# Fitting a minibinder to a Cro/CI family regulator

A histidine sits on one helix of our target, its ring able both to hydrogen bond and to lie against nonpolar side chains. Just beyond it come a valine, an alanine and a methionine, then an arginine in the following loop. The target is a Cro/CI family transcriptional regulator from Bacillota, possibly just one domain of it, and the binder is a 77-residue design with two helices.

Target sequence: MRKKKKSSFESSIHVYRAMARMTQQDLANRVGVSRQTIIQLERNKYNPSLLLAHDIANVFGVTIDDVFTFKETLNDDVEQEA

Starting binder: NLREILEVMQERLAKLFRAYKKRRKLLRKGGKNNPDLVRKYRAHKRKLYRLASFVDVLTEAVEEEEREEEEEEEEEQ

Predicted starting complex, target first:
């Protein structure tokens, strides 16, 4: 099945954690989820709820858009038309 | 010395991240139509992510040392 054009995103959580000297467990504790949930978010295997995404962004003092990047809008794939 | 290395690498990561945010802002303002800017952005993002992964490894190592120090202090009491 060929890749379809639709909205998707990936997280930069692991970058923000590294800058804050924060482990996966530390972040999980701050936002009230399991460490496994943070692992899955960093692997882009989990779409967080809006509230969870908001809480994560708040931990780092940034917006949801700063942490979660829509691939379609940044041409992360080799598509010639955005 | 592991903590000193971690501190240095975190400072470098913060600088690289600020540059990354500037490049991302330029792309959002209209740089998406320029393939060279997109390519530079992706290369910079890759460098950022590699440094962040390295810092993450260092963070785990420092946390392990702190856990071992804490355990030794508790046993000495």
């Amino acid at each position: 099945m060929r890749k379809k054009k639709k909205s998707s995103f990936e997280s930069s959580i692991h970058v923000y954690r590294a800058m804050a000297r924060m482990t996966q467990q530390d972040l999980a504790n701050r936002v009230g989820v399991s460490r496994q949930t943070i692992i899955q978010l960093e692997r882009n295997k989990y779409n967080p709820s809006l509230l969870l995404a908001h809480d994560i962004a708040n931990v780092f003092g940034v917006t949801i858009d700063d942490v979660f990047t829509f691939k379609e809008t940044l041409n992360d794939d080799v598509e010639q038309e955005a | 010395n592991l903590r000193e290395i971690l501190e240095v690498m975190q400072e470098r990561l913060a600088k690289l991240f600020r540059a990354y945010k500037k490049r991302r802002k330029l792309l959002r303002k209209g740089g998406k139509n320029n393939p060279d800017l997109v390519r530079k952005y992706r290369a910079h993002k890759r460098k950022l992510y590699r440094l962040a992964s390295f810092v993450d490894v260092l963070t785990e190592a420092v946390e392990e040392e702190e856990r071992e120090e804490e355990e030794e202090e508790e046993e000495e009491q």

Every structure and every effect of an edit here is inferred by computation, with nothing measured. In each round, a script edits the best design so far, called the parent sequence, and the result is compared with that parent.

Round 1. What does R42Q, on the binder's second helix, do? Prediction: affinity stays about the same. The arginine only grazes the target's D76, D77 and V78, and the glutamine grazes N75 instead. Binder K32 picks up the target's L74, but position 42 seems peripheral, and the parent sequence stays.

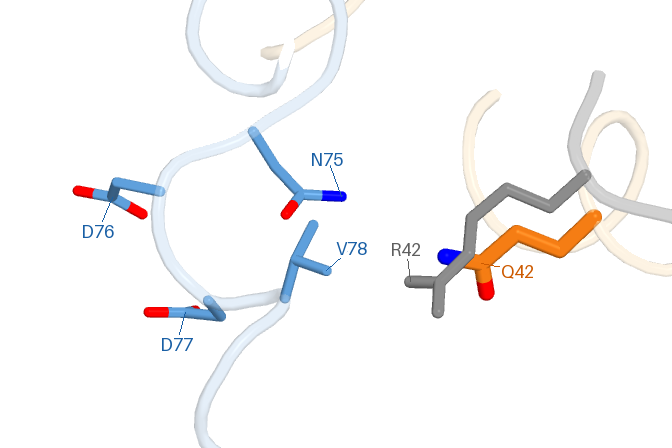
R42Q near target N75, D76, D77 and V78, with the old side chain gray, the new one orange and target residues blue. The close-ups each come from a single predicted structure, whose polar contacts are dashed; the description keeps to bonds found in a majority of the models.

Round 2. How does A14M, on the first helix, fare? Prediction: affinity rises. Alanine scarcely reaches the target's M19, whereas methionine rests against it, probably burying more nonpolar surface. Around the target's R21, binder Q10 gains a contact and binder E66 loses a salt bridge. A14M is carried forward.

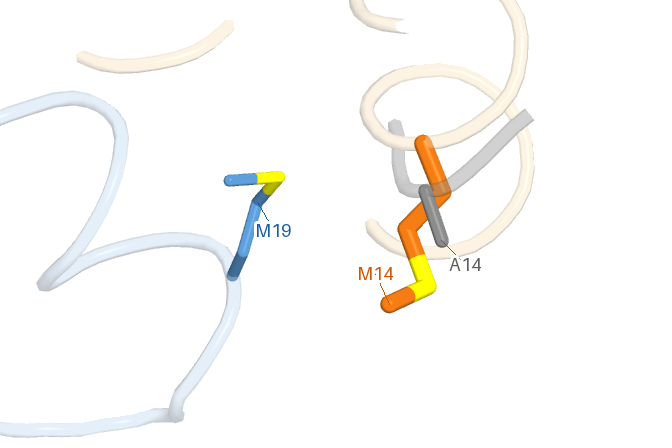
A14M beside target M19.

Round 3. What if D56E lengthens an acid on the second helix? Prediction: affinity falls, so the edit is dropped. Both acids form a salt bridge with the target's R17. Binder L13 gains the target's V15 while binder Y41 loses its L74, and these contacts offer no clear explanation.

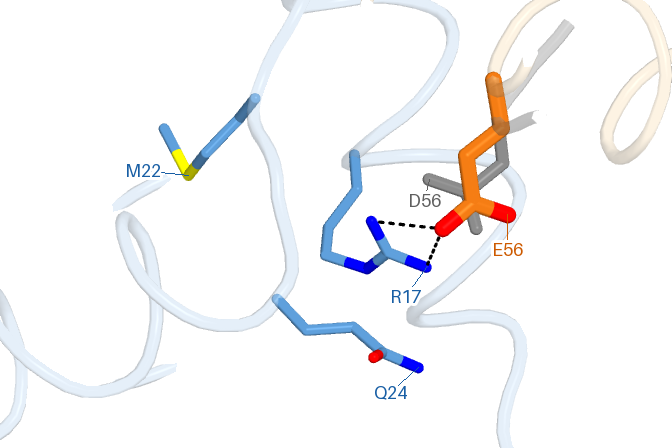
D56E with target R17, M22 and Q24.

Round 4. Does K45R, one positive residue for another, matter? Prediction: affinity holds about level. Lysine and arginine each pair with the target's E10, so either appears able to supply the charge. The parent sequence keeps its lysine.

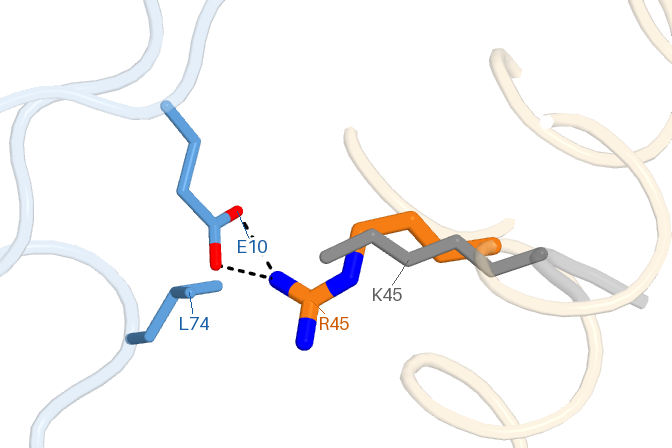
K45R with target E10 and L74.

Round 5. What comes of Q10E, R24L and V55F together? Prediction: affinity falls sharply, and the binder can no longer be placed reliably. In the parent sequence, Q10 hydrogen bonds to the target's A18 backbone and R21, R24 to its D65 backbone and T69, and V55 touches its A18. Lost hydrogen bond donors or a crowding phenylalanine could be responsible. All three are discarded.

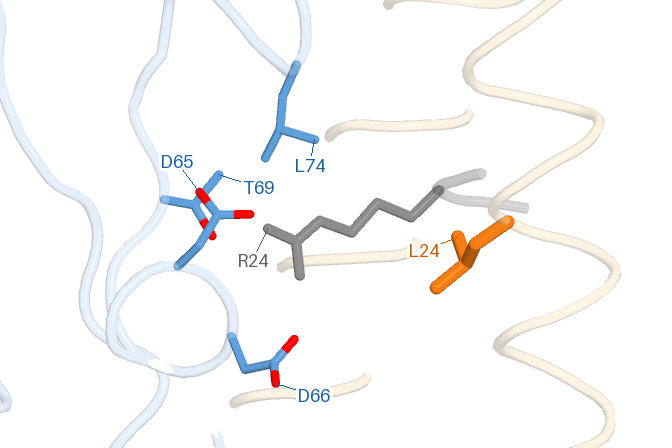
R24L laid onto the earlier pose, with target D65, D66, T69 and L74.

Round 6. What happens when D56N turns the acid into an amide? Prediction: affinity rises sharply. The salt bridge to the target's R17 gives way to hydrogen bonds with the backbone of its H14 and A18, plus close contact with A18. Asparagine can donate hydrogen bonds where charged aspartate cannot, which probably suits a spot so near the target's main chain. Binder K21 also gains a salt bridge to the target's D66. D56N joins the parent sequence.

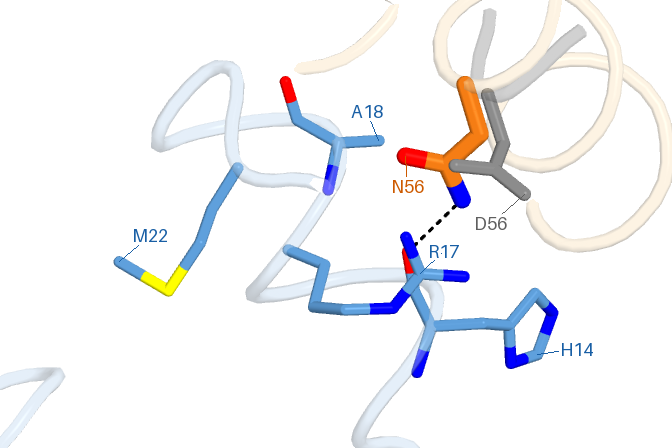
D56N with target H14, R17, A18 and M22.

Round 7. How do E7D, Y49F and T59I do as a set? Prediction: affinity rises, and all three are kept. D7 forms a salt bridge with the target's R21, which E7 only brushed. F49 gives up tyrosine's hydrogen bond to the target's E10 but lies across E10, S12, H14 and V15, with a backbone hydrogen bond to H14. I59 adds the target's A18 to threonine's contact with R21. Better charge pairing and broader packing may both help, though this round cannot separate them.

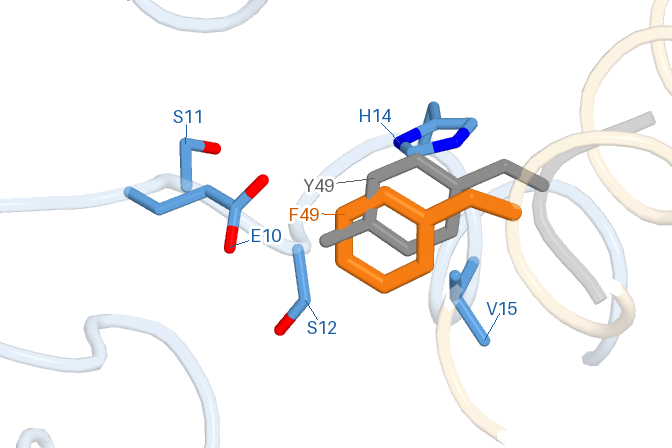
Y49F with target E10, S11, S12, H14 and V15.

Round 8. And D7P, Q10K, F17M and F49N? Prediction: affinity falls. P7 loses the salt bridge to the target's R21, and K10 touches its M19 without glutamine's hydrogen bonds. Binder M17 retains only Y16 of the target's V15, Y16 and M19, while N49 trades broad packing for a hydrogen bond to the target's H14. The interface thins in several places, which probably adds up. None is kept.

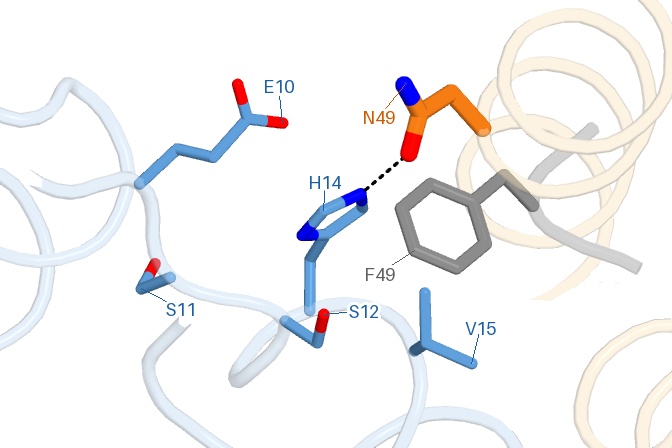
F49N with target E10, S11, S12, H14 and V15.

Round 9. Where do K45H, F49P and S53D, all on the second helix, lead? Prediction: affinity falls, leaving the parent sequence in place. H45 loses the salt bridge to the target's E10. P49 touches only the target's H14, and proline may also strain the helix. Position 53 stays at the fringe of H14, so the other two edits are likelier causes.

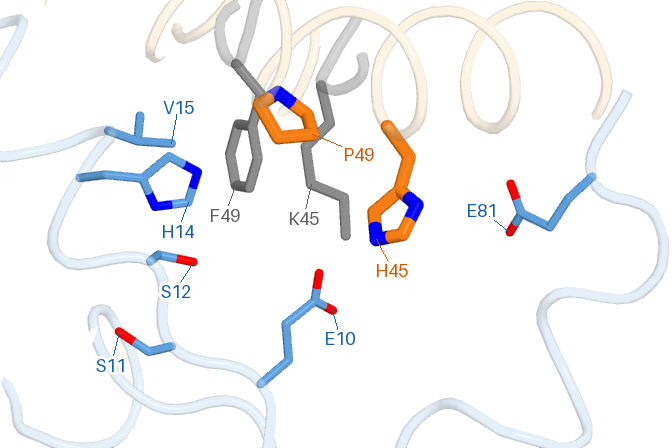
F49P and K45H with target E10, S12, H14 and V15.

Round 10. What about L6F, Q10R, L13R and E60D? Prediction: affinity falls a long way, with no dependable model of the complex. In the parent sequence, L6 and Q10 meet the target's R21, L13 covers its A18 and M19, and E60 skims its T23. The new arginines would bring positive charge beside R21 and onto a nonpolar patch, a plausible cause that is not isolated here. The set is dropped.

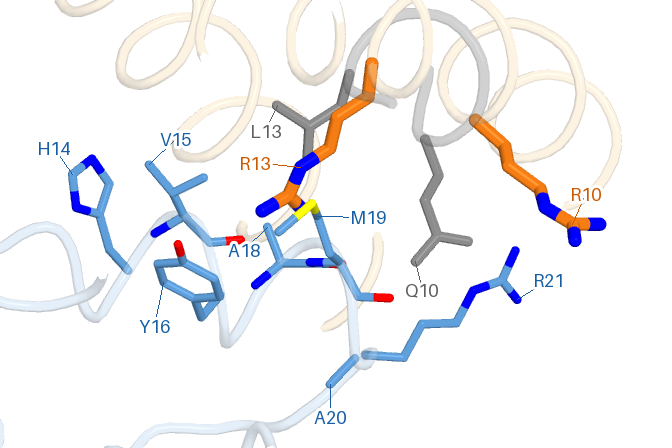
Q10R and L13R laid onto the earlier pose, with target V15, A18, M19 and R21.

Round 11. What is the effect of I5E, Q10H, E63R and E64R? Prediction: affinity rises. E63 sat near the target's like-charged D26, whereas R63 forms a salt bridge with it, touches T23 and hydrogen bonds to the R21 backbone. H10 makes fewer hydrogen bonds than glutamine, but keeps one to the target's M19 backbone and nestles against M19 and R21. Binder L6 loses R21, and positions 5 and 64 make no lasting contact. Turning repulsion into attraction is an appealing explanation, though untested alone. All four go forward.

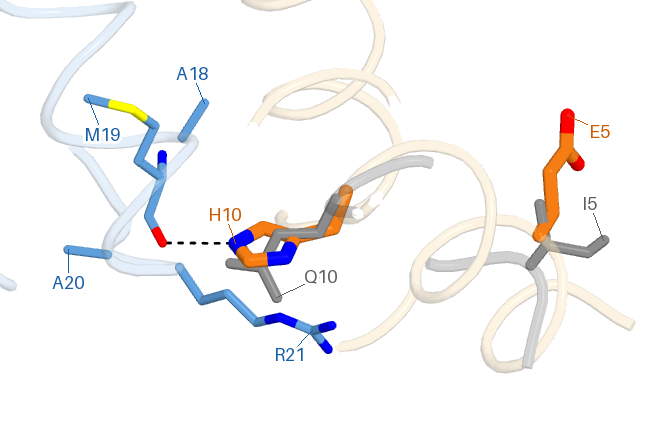
Q10H and I5E with target A18, M19, A20 and R21.

Round 12. What does D7E, restoring the original residue, do by itself? Prediction: affinity falls steeply, and the binder's position becomes uncertain. Aspartate's shorter reach may suit the salt bridge to the target's R21. Earlier designs docked with E7, however, so the size of the loss seems to depend on the surrounding sequence. D7 stays.

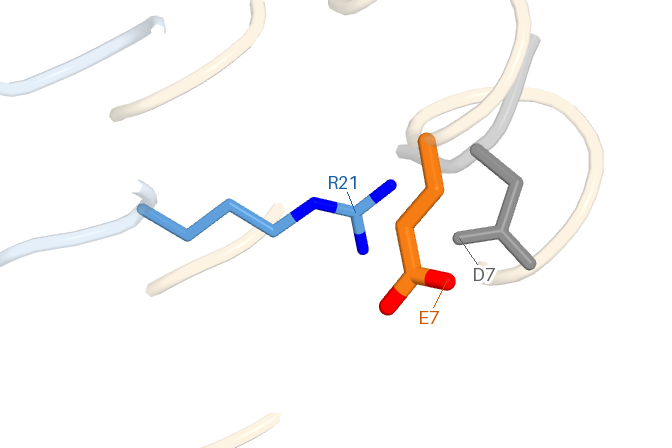
D7E laid onto the earlier pose, with target R21.

Round 13. How does the binder respond to F49V, A52L and N56Y? Prediction: a large fall in affinity, with no trustworthy pose. The parent's F49 and A52 sit against the target's H14 and V15, and N56 now hydrogen bonds to its H14 backbone and R17. Valine would cover less surface, while leucine and tyrosine may be too big for such close quarters. None is adopted.

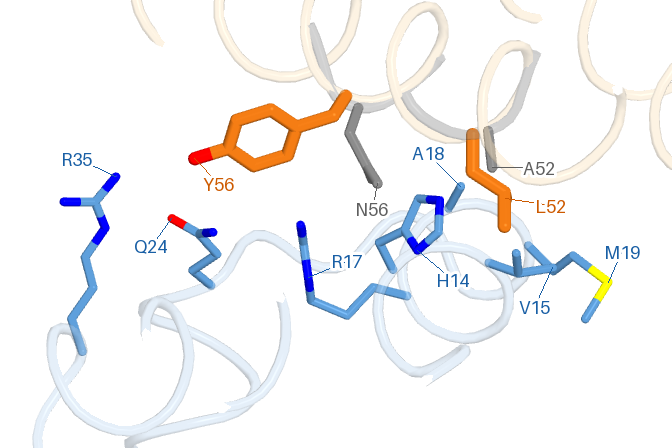
N56Y and A52L laid onto the earlier pose, with target H14, V15, R17 and A18.

Round 14. What follows from M14Y, Y41T and N56Q? Prediction: affinity falls sharply, and the parent sequence stands. Y14 loses methionine's contact with the target's M19, and position 41 is out of steady contact either way. Q56 keeps asparagine's hydrogen bonds but leans on the target's R17 instead of A18. Binder F49 loses some contacts, and binder R24 its salt bridge to the target's D66. The longer amide may nudge the helix out of place, though M14Y could matter as much.

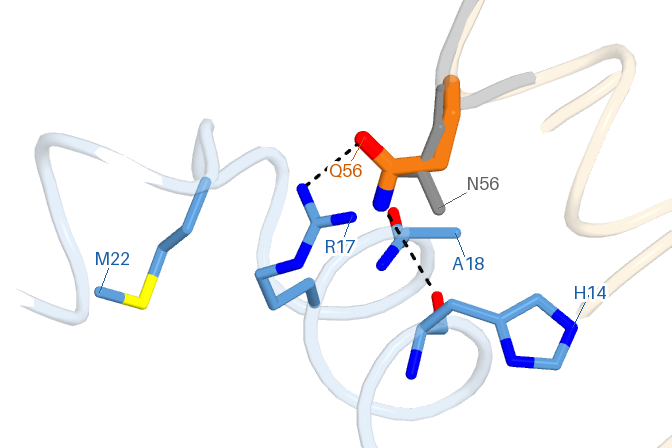
N56Q with target H14, R17, A18 and M22.

Round 15. What do D7E, R28P and F49L do together? Prediction: affinity falls heavily, and no convincing complex emerges. D7E did that alone, so we learn little about a proline at helical position 28, near the target's D65 and D66, or a leucine against its H14 and V15. The edits are dropped.

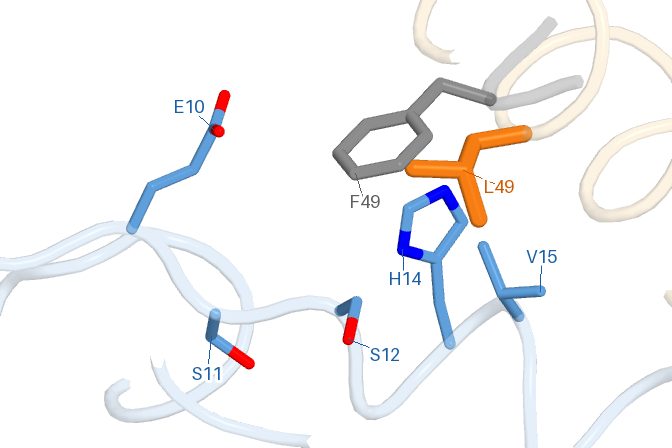
F49L laid onto the earlier pose, with target E10, S12, H14 and V15.

Round 16. How about F17I, R28Y and L48E? Prediction: affinity falls far, and the binder shifts. F17 covered the target's V15, Y16 and M19, L48 touched V15, and R28 was marginal. None of their replacements holds a contact. Binder L13 also loses the target's M19, and the salt bridges from binder R24 and K45 break. A smaller side chain and a new charge probably spoil the nonpolar cover around V15. The parent sequence remains.

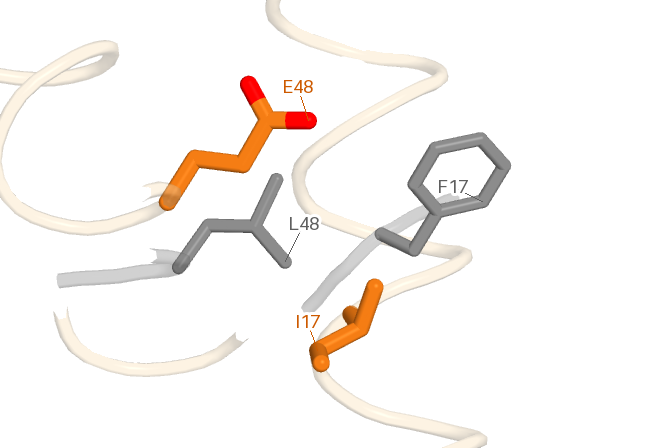
F17I and L48E, with the old binder laid onto the new pose and no target residue close enough to draw.

Round 17. What results from L27Q, K32P, L48F and N56Y? Prediction: affinity falls sharply, without a reliable placement, so none is kept. The parent's L27 and K32 have no stable target contact, but L48 meets the target's V15 and N56 its H14, R17 and A18. Crowding by the two rings is plausible, and both designs with N56Y lose their pose, though neither isolates it.

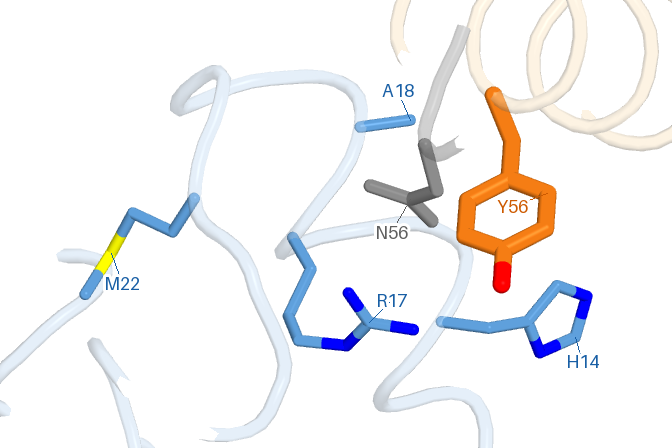
N56Y with target H14, R17, A18 and M22.

Round 18. Does Y41H, on the second helix, make a difference? Prediction: affinity is essentially unchanged. Neither ring holds a contact with the target, which probably explains the tolerance. Y41 stays.

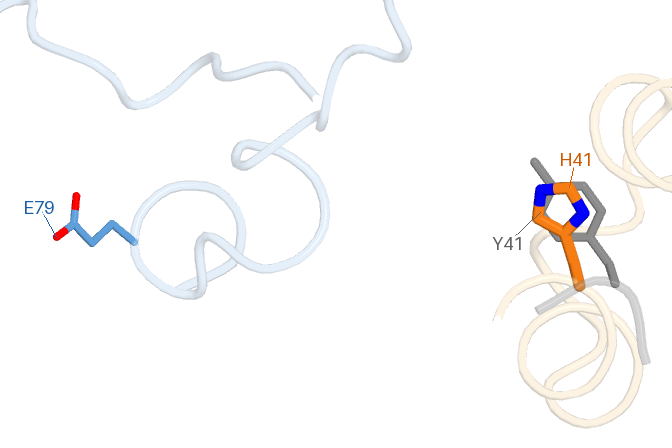
Y41H with target E79.

Round 19. What does L13K, on the first helix, do? Prediction: affinity falls steeply, and the pose is no longer dependable. Leucine covers the target's nonpolar A18 and M19, where lysine would probably bury a charge without a partner. This fits the loss in round 10, which included L13R. L13 is retained.

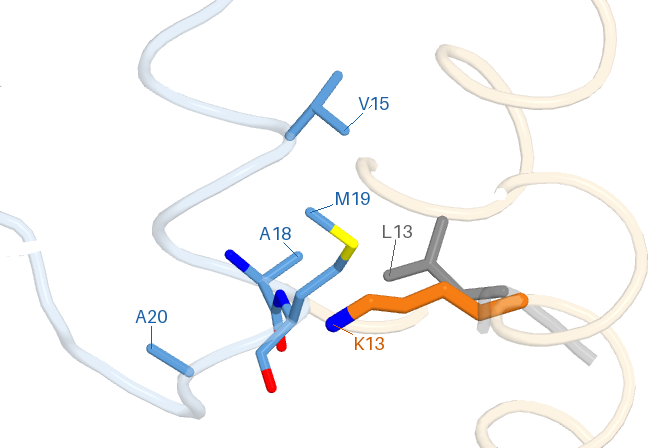
L13K laid onto the earlier pose, with target V15, A18, M19 and A20.

The best design comes from round 11 and carries I5E, E7D, Q10H, A14M, Y49F, D56N, T59I, E63R and E64R. Its modelled interface is confident, and its predicted affinity is far above the starting binder's.

Final binder: NLREELDVMHERLMKLFRAYKKRRKLLRKGGKNNPDLVRKYRAHKRKLFRLASFVNVLIEAVRREEREEEEEEEEEQ

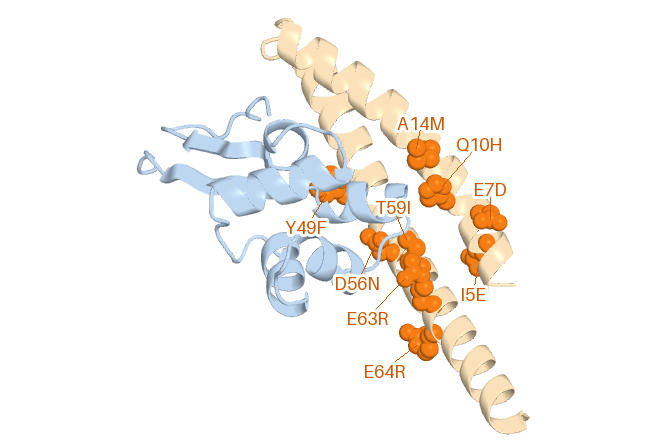
The final complex, with the target pale blue, the binder pale orange and side chains that differ from the start as orange spheres.

So what does this target want? The predictions favor nonpolar cover over its helix from H14 to M19, supplied by binder L13, M14, F17, L48, F49, a small A52, V55 and I59. At binder position 56, they favor a short, neutral amide that can hydrogen bond to the target's backbone. Around the rim, they favor matched charges: binder D7 with target R21, a lysine or arginine at 45 with target E10, R63 with target D26, and R24 with target D66. Binder H10 adds a backbone hydrogen bond at the target's M19.

Single edits argue for avoiding lysine at binder position 13, an acid at 56 and, in the final setting, glutamate at 7. Grouped edits argue more tentatively against bulkier residues at 52, 55 and 56, replacing the phenylalanines at 17 and 49 with smaller side chains, and putting a charge at 48.